User: The target is a helix-turn-helix DNA binding domain protein from unclassified Casjensviridae, possibly just one domain of it.

Target: MEYWVRHRVQNHSIRAIARSEGVQPSTIMRRIRHVERARIDPTFSTAVDAMILSTRQQMNLKHEATA

Starting minibinder: SKKKLSKSNKAMILAVEMYMDVFRKFEKKYPELKKVGDKAIKELENEDSKKKMMKIVQKAARDAVNVIMAIGDPDLIQAMKLLLKAA

Predicted complex (target, then binder):
């Protein structure tokens, strides 16, 4: 999922990610495709979205406690 | 008896694995972070209820935040913040 975030959210090219990781571009592409294929499954997508939401909510509680 | 993992179990386990993959490079330095994912996967392997599986993955996310914030590594916190931008 890290490579997917770098490519789709931060707009880093596949080649740039591969150079920084010291791997072939095809390795990065396979990792990204694996995430995108998995997200077609509604159970997987619901679980990932719930985990990201729980992450955001927990961080907000920590920031409010320290603010 | 030995339990066959359902499609739902496999999908939930994969969700935890992909979530924890965001932090993979930090797990050697901080083994307590690896334990969050490993515990969640073990619990999912022993759960049949989709409702209970959802609670397990949500707790794993909350536990990961608590561990990451306790560690306080700025690069690890940044990785978590980048994950939040993906949603």
């Amino acid at each position: 999922m890290e490579y997917w975030v770098r490519h789709r959210v931060q707009n880093h090219s596949i080649r740039a990610i591969a150079r920084s990781e010291g791997v072939q571009p095809s390795t990065i592409m396979r990792r990204i495709r694996h995430v995108e294929r998995a997200r077609i499954d509604p159970t997987f997508s619901t679980a990932v979205d719930a985990m990201i939401l729980s992450t955001r909510q927990q961080m907000n509680l920590k920031h409010e406690a320290t603010a | 008896s030995k339990k066959k993992l359902s499609k739902s179990n496999k999908a939930m386990i994969l969700a935890v694995e992909m979530y924890m993959d965001v932090f993979r490079k930090f797990e050697k330095k901080y083994p307590e972070l690896k334990k969050v994912g490993d515990k969640a996967i073990k619990e999912l392997e022993n759960e049949d209820s989709k409702k209970k599986m959802m609670k397990i993955v949500q707790k794993a996310a909350r536990d990961a935040v608590n561990v990451i914030m306790a560690i306080g590594d700025p690069d690890l916190i940044q990785a978590m913040k980048l994950l939040l931008k993906a949603a």

How does the binder sit?

Reply: All structures and binding effects here are computed, not measured. Binder helix 1 lies against target Met1, Phe44 and Met51, helix 3 follows the target helix from Thr43 to Met59, and helix 4 meets target Ile52, Arg56 and Met59. The contacts are largely hydrophobic, with some hydrogen bonds and salt bridges. This design begins as the current lead.

User: What do the binder substitutions Y19L, R62Q and L84E do?

Reply: They score far below the current lead and are dropped. No reliable pose emerges, so explanations are tentative. Leucine cannot make binder Tyr19's hydrogen bond to target Thr55, and glutamate puts charge where binder Leu84 rests against target Thr55, Arg56 and Met59.

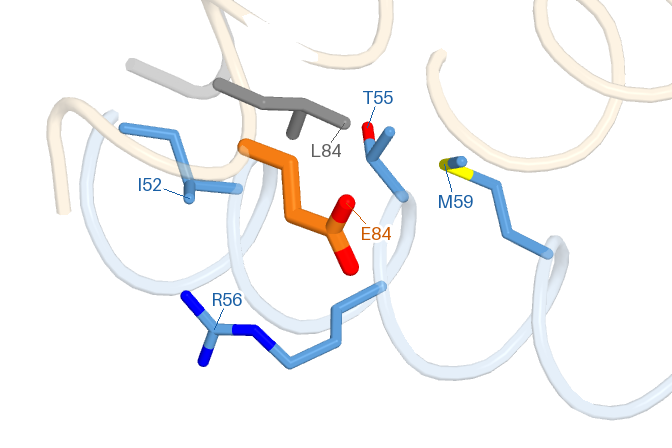
L84E near target Thr55, Arg56 and Met59, with the old side chain gray, the new one orange and target residues blue. In every panel, a dashed line is a polar contact in that particular model; the text follows the consensus of the predictions, so the two can differ.

User: What about L82V, L84R and A87S?

Reply: The prediction hardly moves, so the lead stays. Binder Arg84 still lies against target Arg56 and Met59, perhaps through its long aliphatic stem. Binder Val82 adds target Val5, and binder Ser87 hydrogen-bonds to target Arg56, but helix 4 gives up packing on target Ile52 and Thr55.

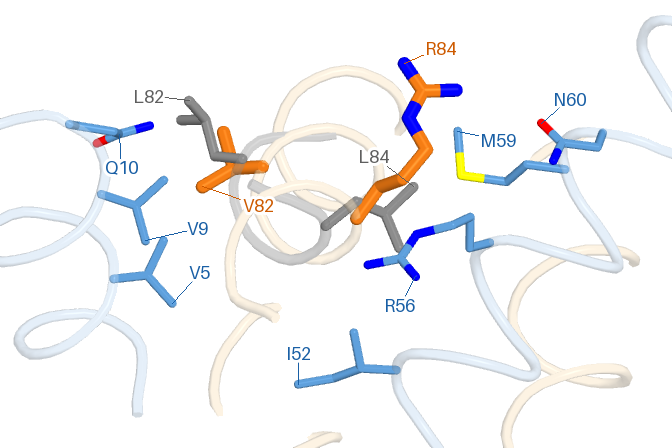
L84R and L82V among target Val5, Gln10, Arg56 and Met59.

User: And L14E, R62Q and N66T?

Reply: They score level with the current lead and are not kept. Binder Glu14 still touches target Phe44, while binder Gln62 and Thr66 preserve the packing and hydrogen bond with target Gln58. These positions seem adaptable.

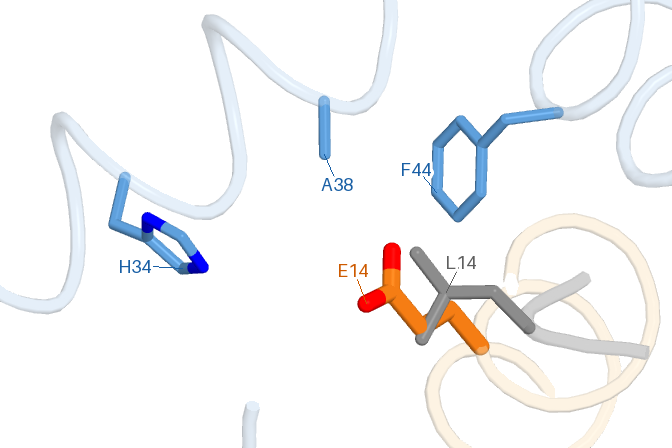
L14E beside target His34, Ala38 and Phe44.

User: How does a round with L14S, A61Y and R62Q go?

Reply: It brings a large predicted loss, with no dependable pose, and is discarded. Binder Ala61 sits against target Met51, where tyrosine may not fit. Since R62Q was tolerated earlier, crowding is a likelier cause, though L14S could contribute.

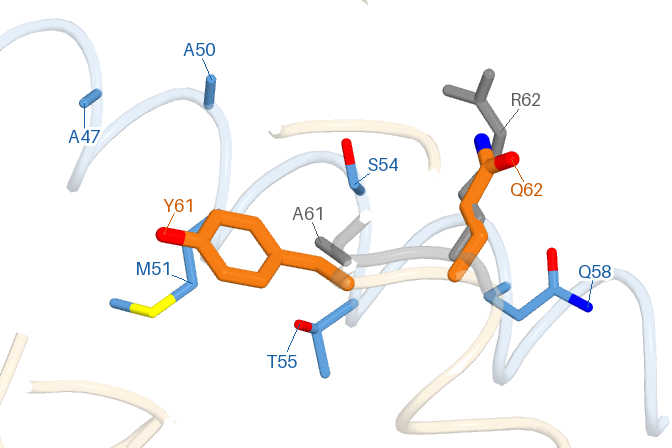
A61Y and R62Q near target Met51, Ser54 and Gln58.

User: What happens with L14W, M69L and L82F?

Reply: There is no clear predicted change, and the lead stands. Binder Trp14 extends from target Phe44 to His34 and Ala38, binder Leu69 settles against target Met59 and Lys62, and binder Phe82 swaps target Gln10 for Val5. Lost contacts with target Ala38 and Met1, from binder Met18 and Asp21 respectively, may offset this.

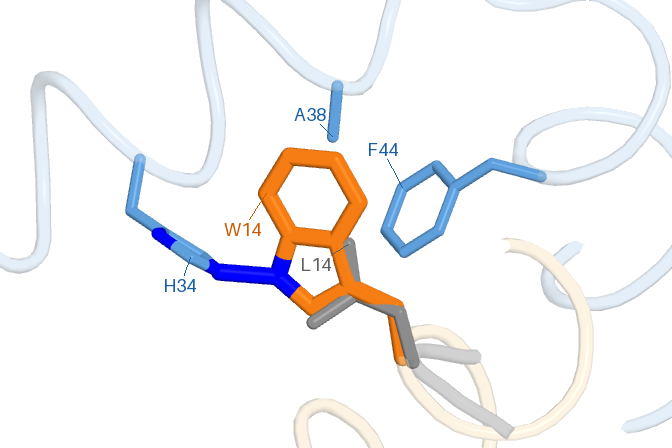
L14W with target His34, Ala38 and Phe44.

User: What does V65S do alone?

Reply: It is expected to help, and gives a new lead. Binder Val65 touches target Thr55, Gln58 and Met59; serine keeps only Gln58. However, binder Asn66 and Met69 now pack against target Gln58, and Met69 also reaches target Met59. Removing the branched side chain may let its neighbours settle closer.

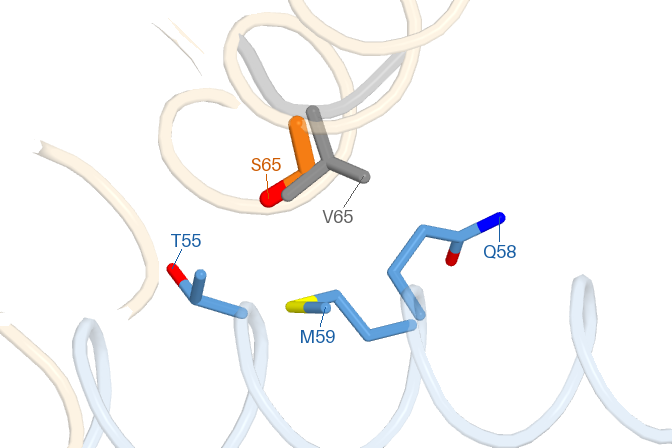
V65S facing target Thr55, Gln58 and Met59.

User: With Ser65 carried forward, what about A11V, A61D and L84V?

Reply: These are expected to hurt badly and are rejected. The pose is uncertain, but aspartate would put a charge against hydrophobic target Met51, in place of binder Ala61's methyl group. Either valine could also be responsible.

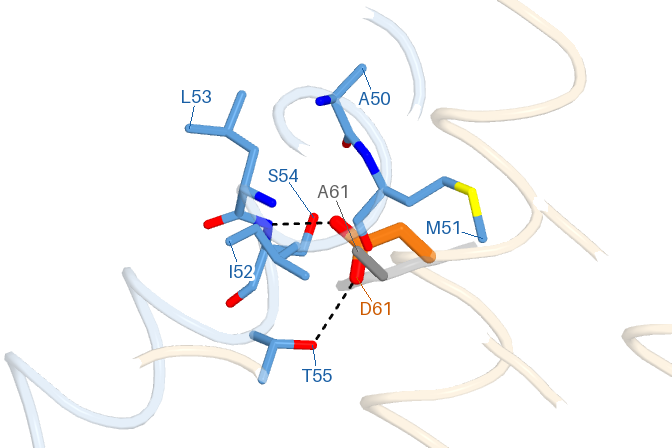
A61D near target Ala50, Met51 and Ser54.

User: And A15L by itself?

Reply: The predicted loss is large, so binder Ala15 stays. Leucine adds target Val48 and Met51 to alanine's partners, target Phe44 and Ala47. Yet binder Ala11, Val16 and Met18 lose target Thr43, Met51 and His34, respectively. The extra bulk probably displaces helix 1 from a snug fit.

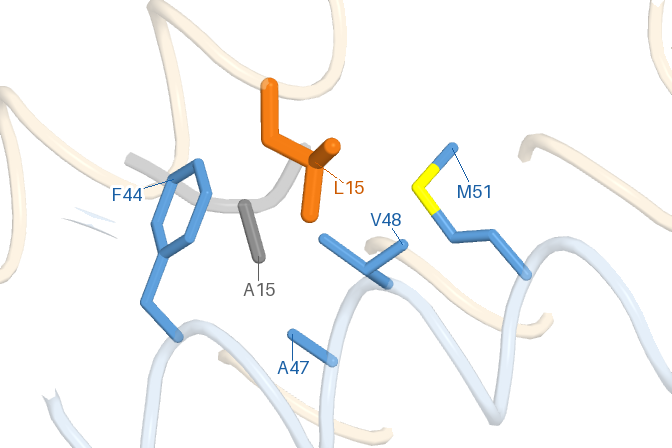
A15L among target Phe44, Ala47, Val48 and Met51.

User: How does A87L fare?

Reply: It scores about the same as the current lead and is not adopted. The binder's terminal leucine keeps target Ile52 and adds Trp4, while binder Arg24 loses a salt bridge to target Glu2. The changes may cancel.

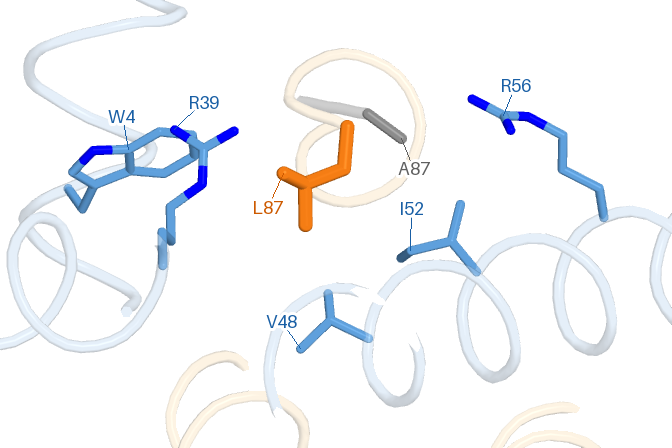
A87L near target Trp4, Ile52 and Arg56.

User: What if M18A and L84A accompany A87L?

Reply: That is a predicted gain, and all three enter the current lead. Binder Ala18 keeps target Met1 and Phe44 but releases His34, Val35 and Ala38. Binder Ala84 retains the backbone hydrogen bond to target Arg56, binder Leu87 now lies against target Asp49, Ile52 and Leu53, and binder Ser65 hydrogen-bonds to target Thr55. Smaller side chains may allow better seating, though no substitution can take sole credit.

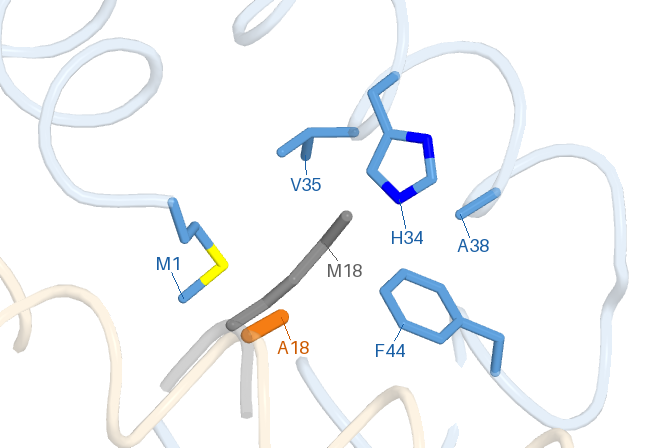
M18A with target Met1, His34, Val35, Ala38 and Phe44.

User: What comes of A11V, R62M and S65A?

Reply: The predicted effect is neutral, leaving the lead unchanged. Binder Val11 keeps target Thr43 and Phe44, and binder Met62 keeps target Gln58. Binder Ala65 packs on target Thr55 without the hydrogen bond, suggesting that smallness matters more there than a hydroxyl.

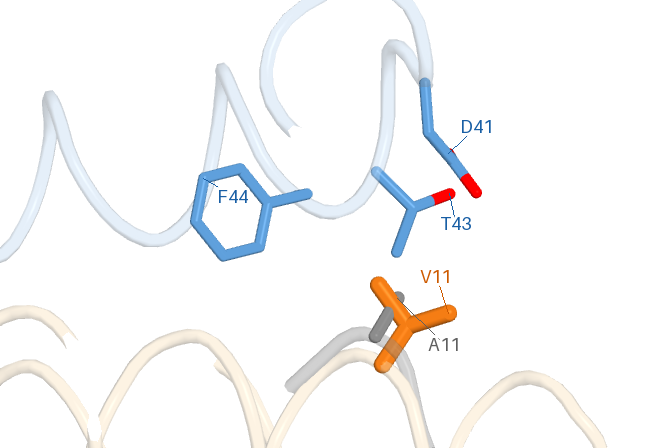
A11V beside target Asp41, Thr43 and Phe44.

User: What about L83K?

Reply: It scores far below the current lead and is dropped. Binder Leu83 packs against target Ile52, whereas lysine only grazes it. Binder Asp21 also loses its hydrogen bonds to the backbone of target Met1 and Glu2. A charge seems ill suited to this hydrophobic spot and may unsettle the wider interface.

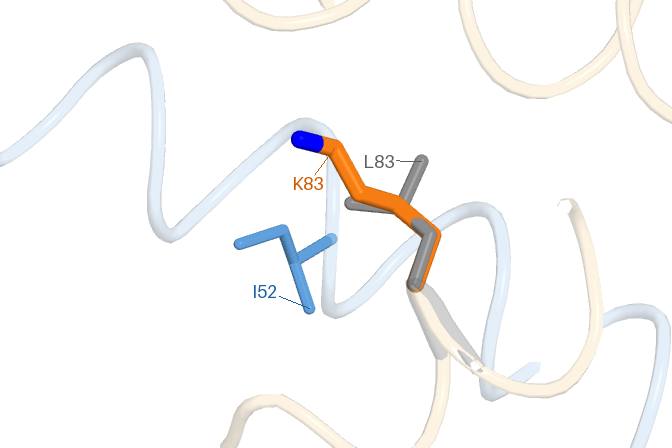
L83K near target Ile52, with the old binder laid onto the new pose.

User: And A18F, Y19F and L87A?

Reply: They are expected to hurt, so the lead holds. Binder Phe18 trades target Met1 for His34 and Val35. Binder Phe19 keeps target Met51 but lacks the hydroxyl for target Thr55, and binder Ser65 loses its bond there too. Binder Ala87 gives up target Asp49 and Leu53. Any of these could contribute.

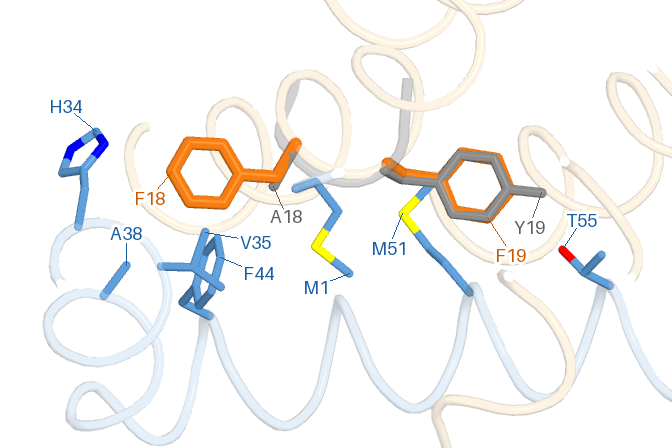
A18F and Y19F with target His34, Phe44, Met51 and Thr55.

User: How do M80L, A84L and L87P turn out?

Reply: They produce a large predicted loss and are set aside. Binder Leu80 keeps target Thr55 and Met59, and binder Leu84 regains target Thr55. Binder Pro87, however, leaves target Asp49, Ile52 and Leu53 for Trp4 and Val9. Proline's constrained backbone may redirect the chain end, though its effect is not isolated.

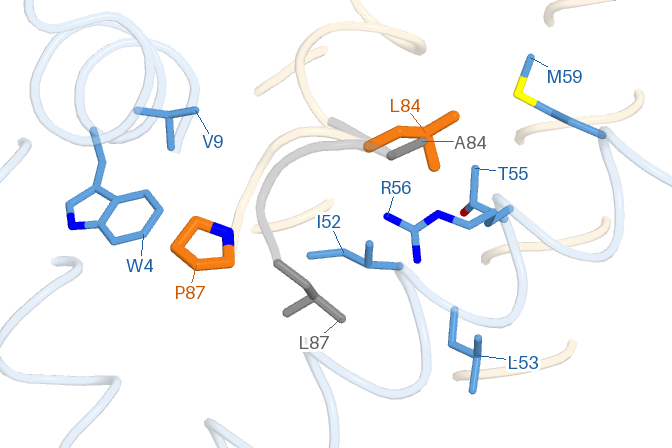
A84L and L87P near target Trp4, Val9, Ile52 and Arg56.

User: What follows from D21A, Q58V and A60L?

Reply: The design scores below the current lead and is not kept. Replacing binder Asp21 removes its salt bridge to target Arg31 and its hydrogen bonds to the target's N-terminal backbone, a plausible cost. Binder Val58 exchanges packing on target Ala50 for a backbone hydrogen bond to Ser54, while binder Leu60, like alanine, only brushes target Met51.

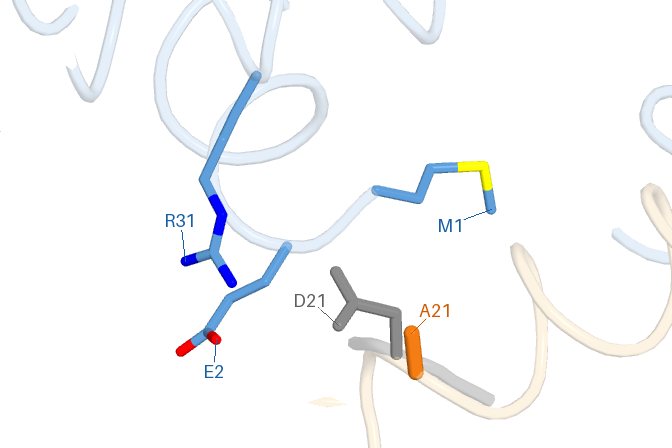
D21A facing target Met1, Glu2 and Arg31.

User: What about Y19F, M80H and L82D?

Reply: This round is a predicted loss, and the lead remains. Binder His80 keeps methionine's partners, and binder Asp82 gains a hydrogen bond to target Gln10. But binder positions 19 and 65 again lose their bonds to target Thr55. That recurrence suggests the tyrosine hydroxyl matters, without proving it.

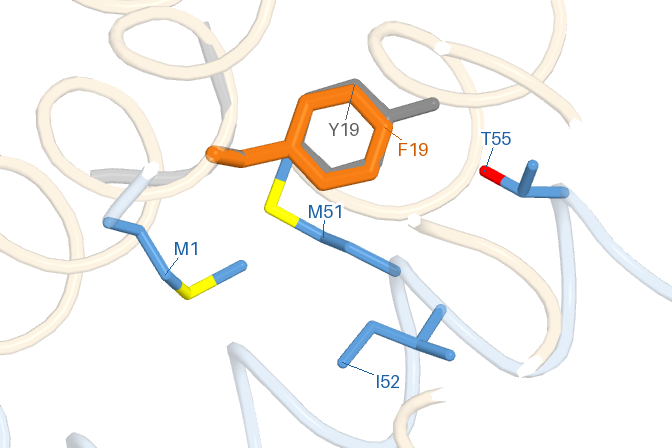
Y19F beside target Met51 and Thr55.

User: And Q78E, A84L and K85Q?

Reply: Together they are expected to help, and become the current lead. Binder Leu84 packs on target Thr55, Arg56 and Met59, so leucine alone seems unlikely to explain the loss seen with Pro87. Binder Gln85 replaces lysine's contact with target Val9 by a hydrogen bond to Gln10, and binder Arg24 regains target Glu2. Position 78 has no stable target contact before or after, so contacts cannot explain its role.

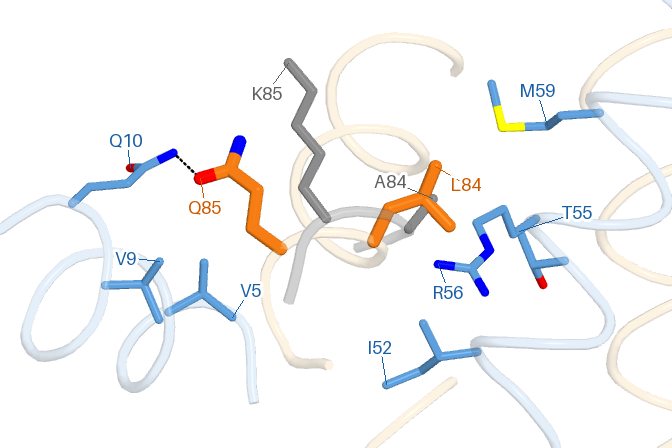
A84L and K85Q among target Val9, Gln10, Thr55, Arg56 and Met59.

User: Which design is best overall?

Reply: That one, which scores far above the start and has a confidently predicted interface. It carries M18A, V65S, Q78E, K85Q and A87L, with the original Leu84 restored.

Final design: SKKKLSKSNKAMILAVEAYMDVFRKFEKKYPELKKVGDKAIKELENEDSKKKMMKIVQKAARDASNVIMAIGDPDLIEAMKLLLQAL

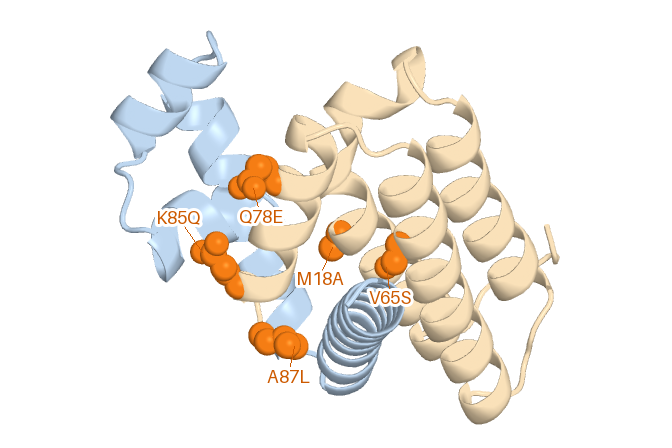
The whole final complex, with the target pale blue, the binder pale orange and side chains that differ from the start as orange spheres.

User: What does this target want from a binder?

Reply: The predictions favor small side chains where the helices meet closely: binder Ala15 against target Phe44 and Ala47, and serine or alanine at binder position 65 near target Thr55 and Gln58. Binder Ala61 against target Met51 and Ala18 against target Met1 and Phe44 fit that pattern, though the evidence comes from combined substitutions.

They also favor hydrophobic binder Leu83 on target Ile52, with Leu87 nearby helping only in combination, if at all. The preferred polar anchors appear to be binder Tyr19 to target Thr55, and binder Asp21 to target Arg31 and the N-terminal backbone. Binder positions 11, 14, 62, 82 and 84 accept some variety.

The clearest things to avoid are leucine's bulk at binder position 15 and lysine's charge at 83, followed less certainly by bulk or charge at 61 and proline at 87. Throughout, the predictions favor a close overall fit more than extra contacts from any single side chain.